An isoleucine projects from a helix in the middle of the site considered here, with small and nonpolar residues around it and charged ones farther out. It belongs to the lantibiotic transport ATP-binding protein of Streptomyces iranensis, and the sequence shown may be one domain of that protein. The binder is a 65-residue miniprotein of two helices joined by a loop. Every structure and every effect on binding described here is a computer prediction, not a measurement.

Target: MLPGRTARHHLLALAACNGIPRGRVAEVLAEVGLESVARRRAGTYSLGMRQRLGIAAALLGHPPVLVFDEPLNGLDPASAADG

Starting binder: SRRAAARRLRRLMNTLRSLLALAQRIKRKVRRSRRFPRPVVRFLSRKIRQLQRAMAIVRRLQRAA

Here is the predicted structure of the unmutated complex.
């Protein structure tokens, strides 16, 4: 995912590509607890926020849809914790 | 310093615990609904395993600190 893109924009693009209604994006963001940061650029996201976005993308996935699996490459004490 | 490193590891462990709880809850919901394709369930299972492995690593670092 591009660091300049927001979580909301990313999920809207995925939903559009897969014929998923826009209302589903809001539900999915709420389900994973990203609603308050959904309009922030993803480059500013913590490890926790990035992992929640991956889970959100999977929740958008109805057949034959995409699974996004971002590895835990940011597992580094200096970059840890999302407050 | 060692105190700063310990605080970072504790915060990371708390983040990992929160993510694990979320992934487990979402996996239960997805399986119960029967509307999701198998790749979604497989992704959540893989994520849970990754989180558990990461937590094991963090615990080892906490003991070494």
């Amino acid at each position: 995912m591009l660091p300049g893109r927001t979580a909301r924009h990313h999920l809207l693009a995925l939903a559009a590509c897969n014929g998923i209604p826009r209302g589903r994006v809001a539900e999915v963001l709420a389900e994973v607890g990203l609603e308050s940061v959904a309009r922030r650029r993803a480059g500013t996201y913590s490890l926790g926020m990035r992992q929640r976005l991956g889970i959100a993308a999977a929740l958008l996935g109805h057949p034959p849809v995409l699974v996004f699996d971002e590895p835990l490459n940011g597992l580094d004490p200096a970059s840890a914790a999302d407050g | 310093s060692r105190r700063a490193a310990a605080r970072r590891l504790r915060r990371l462990m708390n983040t990992l615990r929160s993510l694990l709880a979320l992934a487990q809850r979402i996996k239960r919901k997805v399986r119960r609904s029967r509307r999701f394709p198998r790749p979604v369930v497989r992704f959540l299972s893989r994520k849970i395993r990754q989180l558990q492995r990461a937590m094991a690593i963090v615990r080892r670092l906490q003991r070494a600190a």

The binder's first helix lays Leu19, Leu22 and Ile26 along target Gly48, Gln51, Val32, Ile55 and Leu59. From its second helix, Phe43 covers target Ala58 and Lys47 reaches target Asp69. Each mutant is made from the running best, initially this design, and compared with it. Replacements always refer to the binder.

The mutant p.Leu19Glu/p.Phe36Tyr is computed to be strongly unfavorable. Binder Leu19 rests on target Gly48 and Gln51, and Phe36 on target Leu59, but the mutant has no reliable placement. Burying a carboxylate where leucine sat could be costly, although the paired replacements cannot be separated here.

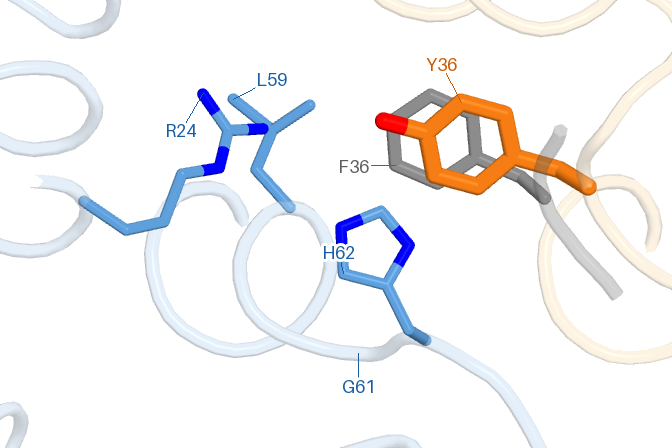
The replacement p.Phe36Tyr near target Arg24, Leu59 and Gly61, with the old side chain gray, the new one orange and target residues blue. These views use one predicted model apiece and draw its polar contacts as dashes; the text goes by what most predictions agree on, which may be fewer bonds.

For p.Arg25Pro, the computed effect is also strongly unfavorable. Binder Arg25 forms a salt bridge with target Glu31 and hydrogen-bonds to its backbone. Proline can do neither and tends to distort helices, and either problem may explain why no dependable complex emerges.

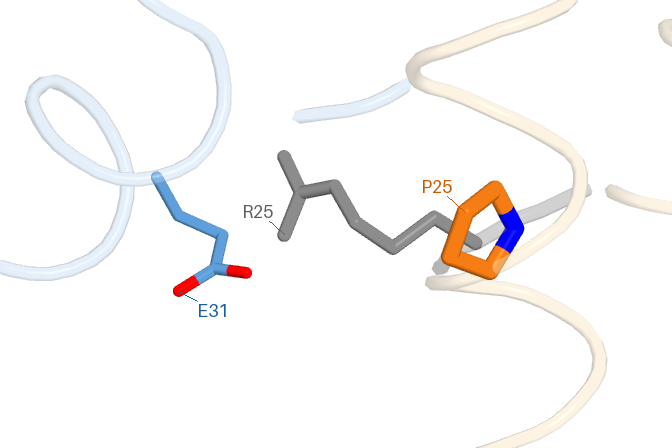
The replacement p.Arg25Pro beside target Glu31.

The replacement p.Lys27Arg is computed to be neutral. Neither side chain keeps a lasting contact with the target, and the charge is conserved. The bridge from binder Lys47 to target Asp69 drops out of this model without evident cost.

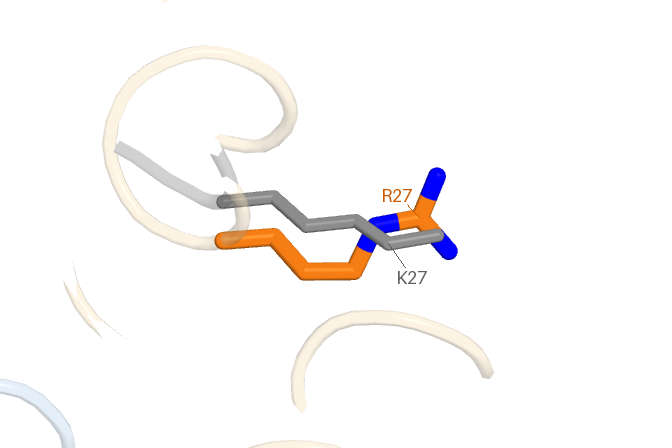
The replacement p.Lys27Arg, with no target residue near enough to draw.

The mutant p.Ile57Glu is computed to be favorable and becomes the running best. The isoleucine only grazes target Leu75, and the glutamate has no stable partner. Elsewhere, binder Val40, Phe43 and Ala54 gain packing against target Pro63, Pro64 and Leu72, respectively. The benefit may be indirect, perhaps through a small resettling of the second helix.

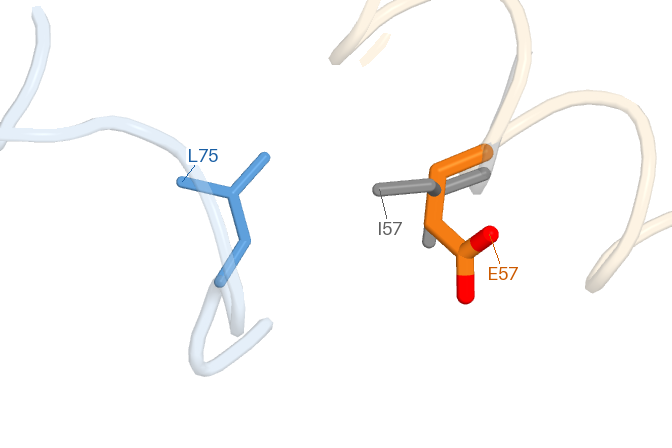
The replacement p.Ile57Glu near target Leu75.

Together, p.Arg11Ile/p.Lys47Thr are computed to be highly unfavorable, leaving the binding mode uncertain. Binder Arg11 has no persistent contact in the running best, whereas Lys47 hydrogen-bonds to target Gln51 and pairs with Asp69. Threonine is short and uncharged, so losing the lysine is the likelier cause, though it is not tested alone.

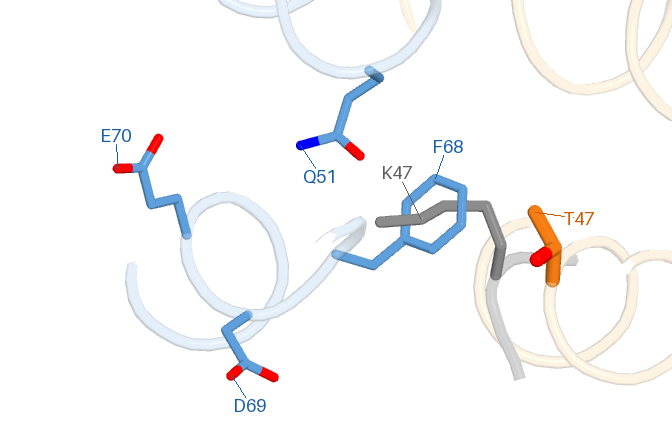
The replacement p.Lys47Thr among target Gln51, Asp69 and Glu70.

With p.Ala23Phe, the computed result is very unfavorable. Binder Ala23 just brushes target Ile55, and the phenylalanine version finds no convincing position on the target. A light contact need not mean spare room: the ring probably crowds the interface.

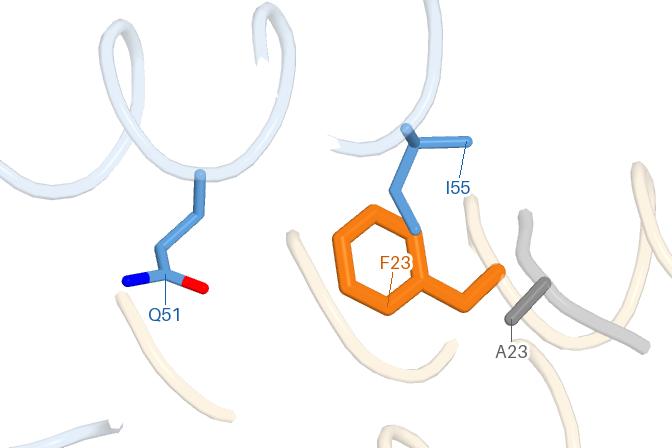
The replacement p.Ala23Phe near target Gln51 and Ile55.

The replacement p.Ile26Ala is computed to make little difference. Binder Ile26 packs against target Glu31, Ile55 and Leu59, while alanine retains only Leu59. Binder Leu44 now meets target Ala58, perhaps compensating, although Ala54 leaves target Leu72. Isoleucine stays in the running best.

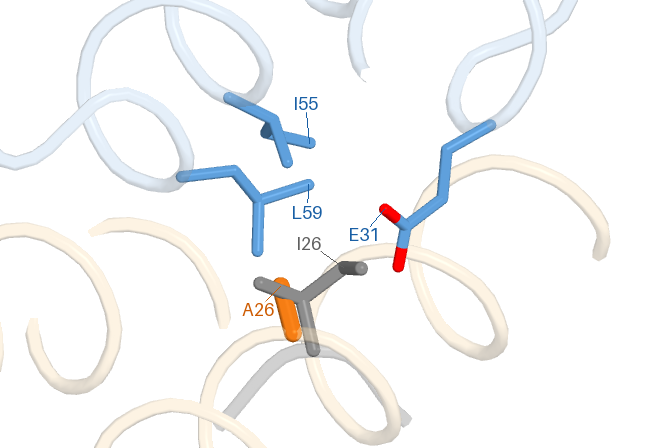
The replacement p.Ile26Ala facing target Glu31, Ile55 and Leu59.

The pair p.Val40Leu/p.Phe43Ala is computed to be markedly unfavorable. Binder Val40 sits on target Ala58 and Pro63, and Phe43 spans target Gly54, Ala58, Pro64 and Asp69. Afterward, the leucine scarcely reaches Ala58 and the alanine packs only on target Phe68. Binder Leu22 and Ile26 also leave target Ile55, and Arg46 loses its bridge to target Asp69. Removing the broad ring plausibly unsettles both helices, but the leucine may contribute.

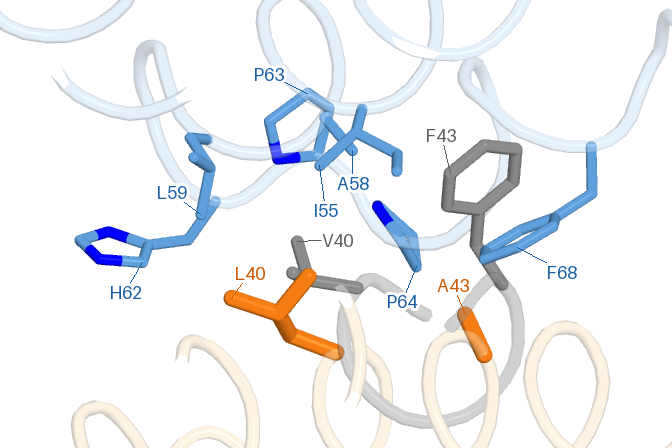
The replacements p.Val40Leu/p.Phe43Ala near target Ala58, Pro63, Pro64 and Phe68.

The mutant p.Leu22Val is computed to be strongly unfavorable. Binder Leu22 fits among target Val32, Arg52 and Ile55, whereas valine makes only a glancing contact with Arg52. Both are hydrophobic, but valine is shorter and less suited to a helix, so reach and shape appear to matter.

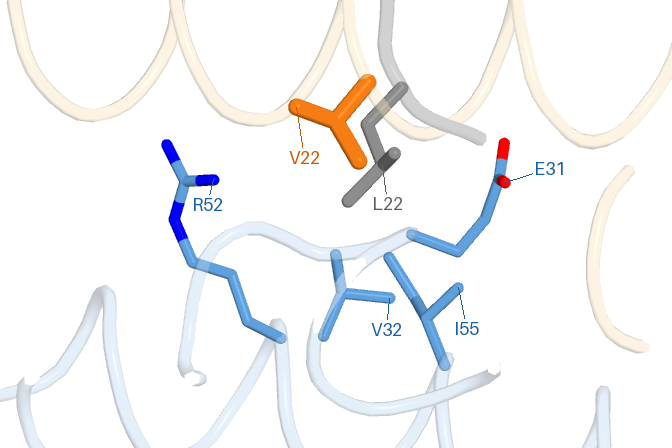
The replacement p.Leu22Val among target Val32, Arg52 and Ile55.

For p.Lys29Leu/p.Lys47Arg, the computed outcome is highly unfavorable, with no trustworthy complex. Binder Lys29 pairs with target Glu31, though it lies near the like-charged target Arg24, and Lys47 links target Gln51 and Asp69. Leucine removes a charge, while arginine keeps one in a bulkier form that may fit poorly. Either could be responsible.

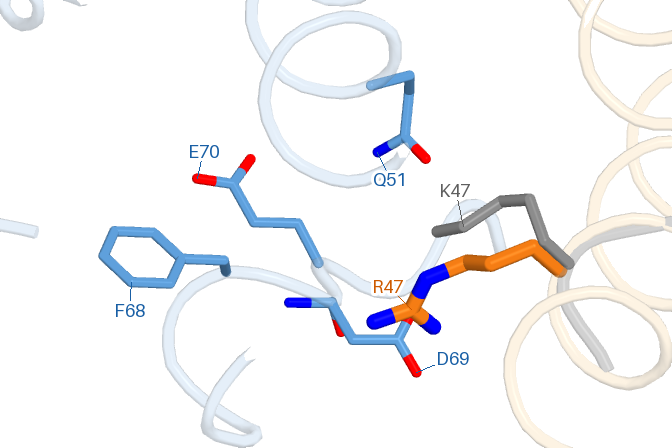
The replacement p.Lys47Arg near target Gln51, Asp69 and Glu70.

The combination p.Leu19Arg/p.Ala23Glu is computed to be very unfavorable. Binder Leu19 lies against target Gly48, Gln51 and Arg52, with Ala23 at the edge of target Ile55. The mutant cannot be placed with confidence. It probably forces charges into close packing, including an arginine beside the target's own Arg52.

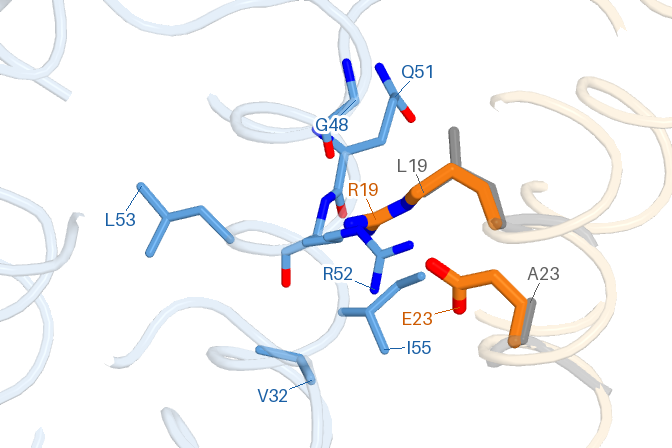
The replacements p.Leu19Arg/p.Ala23Glu near target Gly48, Gln51, Arg52 and Ile55.

The mutant p.Arg38Pro/p.Leu51Tyr is computed to be favorable and takes over as the running best, retaining Glu57. Binder position 38 has no regular target contact before or after. Binder Leu51 packs on target Leu72; tyrosine keeps that contact and also packs against and hydrogen-bonds to target Gln51. A ring with a polar tip suits this mixed surface and offers a likely explanation. However, proline is well accommodated at the start of a helix, where position 38 lies, and may also help.

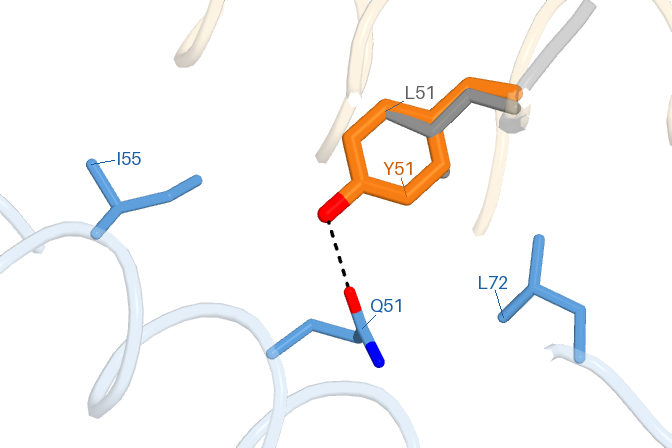
The replacement p.Leu51Tyr beside target Gln51 and Leu72.

The replacement p.Gln50Glu is computed to be roughly neutral and is not kept. The glutamine skims target Asp69 and Leu72, and the glutamate skims target Pro71 and Leu72. Such marginal contact may explain why the new charge matters little.

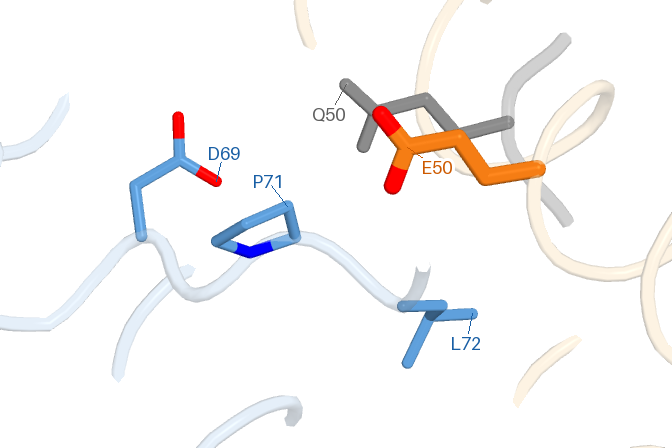
The replacement p.Gln50Glu near target Asp69, Pro71 and Leu72.

The computed effect of p.Ile26Tyr is strongly unfavorable. The packing of binder Ile26 on target Glu31, Ile55 and Leu59 gives way to an unresolved binding mode. Since alanine is tolerated here, the position seems to accept less bulk much more readily than a large ring.

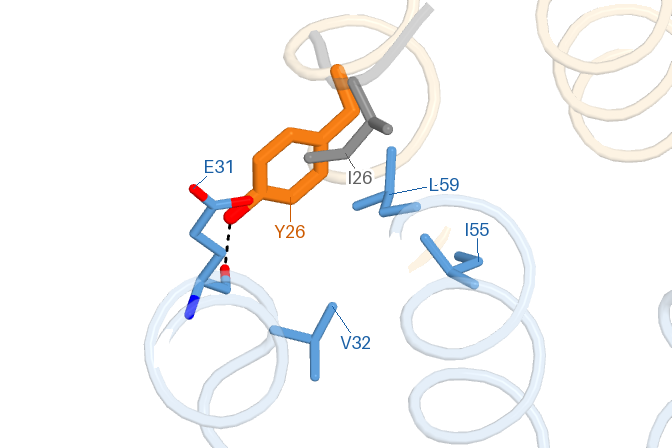
The replacement p.Ile26Tyr facing target Glu31, Val32, Ile55 and Leu59.

Taken together, p.Lys29Met/p.Glu57Thr are computed to be neutral, so the running best stands. Methionine exchanges the lysine's salt bridge with target Glu31 for packing on the same residue. Threonine touches target Pro77 where glutamate had no partner, and binder Leu16 gains target Leu75. The bridge thus appears dispensable, at least with this added packing.

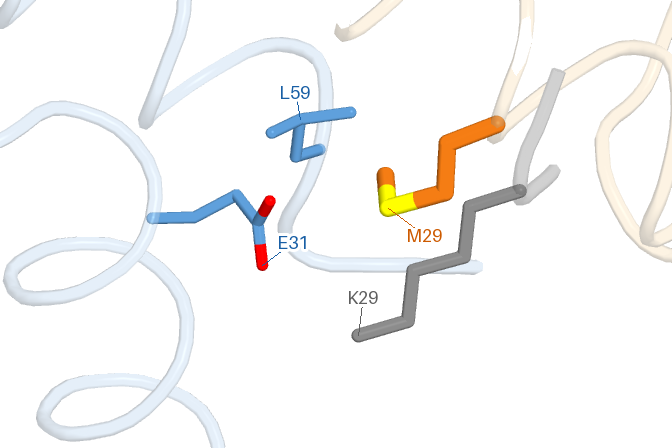
The replacement p.Lys29Met near target Glu31 and Leu59.

The pair p.Ser18Gln/p.Leu19Ser is computed to be highly unfavorable, and no credible placement results. Binder Ser18 hydrogen-bonds to target Arg52, while Leu19 covers target Gly48 and Gln51. Glutamine may be too long for that bond, and serine too small and polar for that cover.

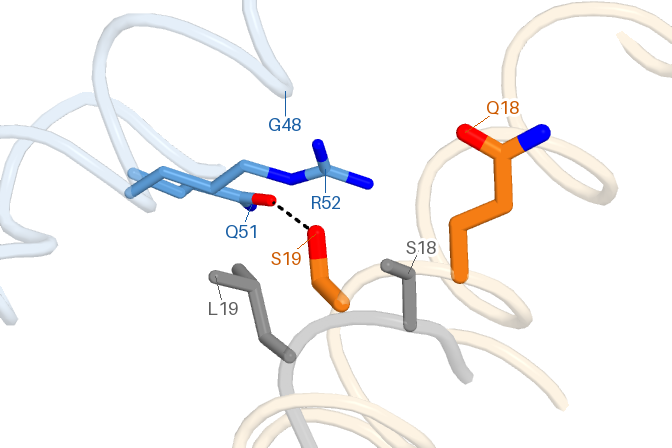
The replacements p.Ser18Gln/p.Leu19Ser beside target Gly48, Gln51 and Arg52.

With p.Ala5Leu/p.Phe36Tyr, the computed outcome is essentially unchanged, and neither replacement is adopted. Leucine packs on target Ala81, as alanine does. Tyrosine keeps the phenylalanine's contact with target Leu59, gives up target Gly61 and hydrogen-bonds to target Arg24. Its acceptance here points to p.Leu19Glu as the problem in the first mutant, although the backgrounds differ.

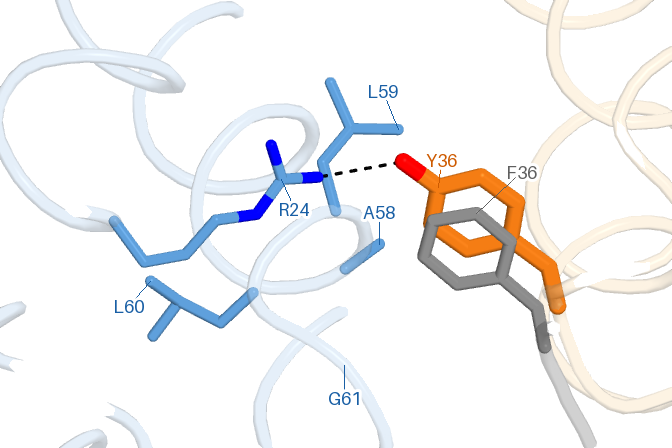
The replacement p.Phe36Tyr near target Arg24, Leu59 and Gly61.

The mutant p.Ala5Asp/p.Lys47Ser is computed to be unfavorable. The binder sits differently, with Asp5 forming a salt bridge to target Arg52 in place of the alanine's packing on target Ala81. Serine retains none of the lysine's bonds to target Gln51 and Asp69. The new bridge does not appear to make up for the lost arrangement.

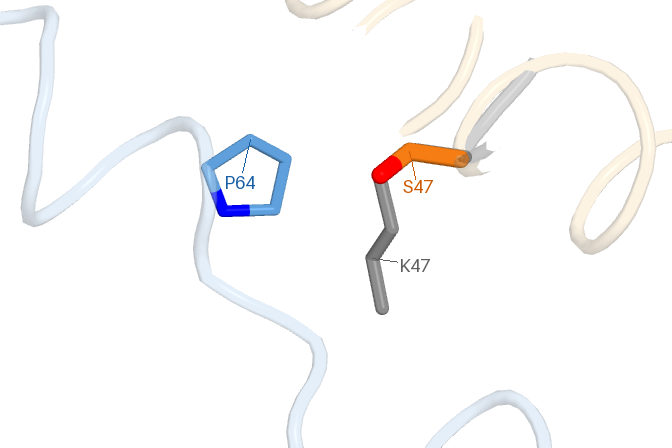
The replacement p.Lys47Ser near target Pro64, with the earlier binder superimposed on the mutant's pose.

For p.Ile26Tyr/p.Leu61Val, the computed result is strongly unfavorable. Binder Ile26 packs on target Glu31, Ile55 and Leu59, and binder Leu61 on target Pro77, but the mutant has no well-defined position. The tyrosine is very damaging alone, so little can be inferred about the valine.

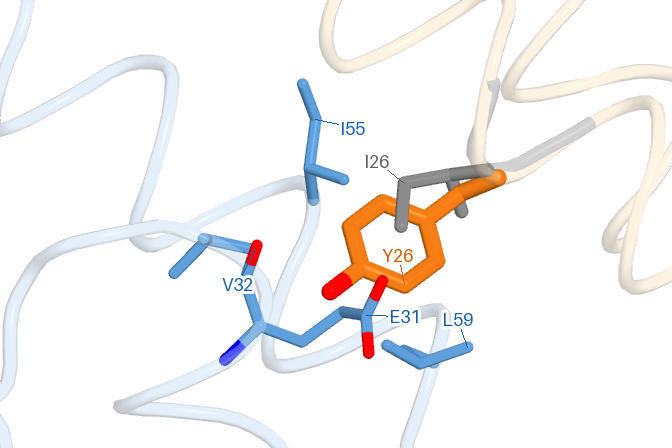
The replacement p.Ile26Tyr near target Glu31, Val32, Ile55 and Leu59.

The best design overall carries p.Arg38Pro/p.Leu51Tyr/p.Ile57Glu. It is computed to be favorable relative to the start, and its interface is predicted with confidence.

Final binder: SRRAAARRLRRLMNTLRSLLALAQRIKRKVRRSRRFPPPVVRFLSRKIRQYQRAMAEVRRLQRAA

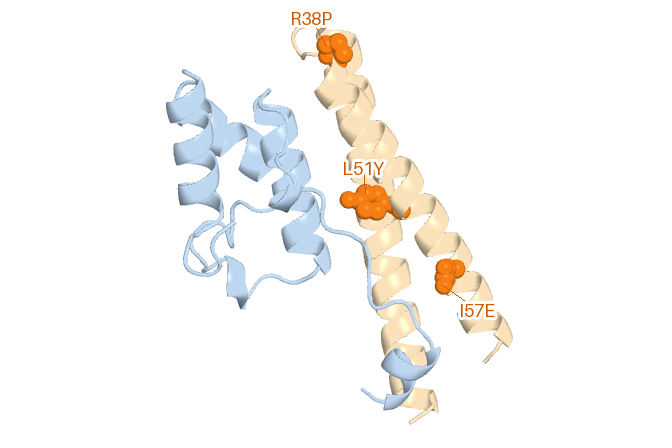
The final complex, with the target pale blue, the binder pale orange and side chains that differ from the start as orange spheres.

The predictions favor a closely fitted nonpolar face against the target helix bearing Ile55. Binder position 22 needs the reach of leucine toward target Val32 and Arg52. Leucine at 19 and phenylalanine at 43 also appear important, though both are replaced only in pairs. Position 23 is best kept small, position 26 accepts isoleucine or alanine, and loop position 36 accommodates phenylalanine or tyrosine over target Leu59.

Around this face, the predictions favor binder Arg25 at target Glu31, Lys47 between target Gln51 and Asp69, and probably Tyr51 across target Gln51 and Leu72. Binder position 57 does better with glutamate than isoleucine, while 27 and 50 tolerate conservative changes. The features to avoid are large rings at 23 or 26, a shortened side chain at 22, proline at 25 and, on the evidence of paired replacements, polar or charged residues at 19 and the loss of lysine at 47.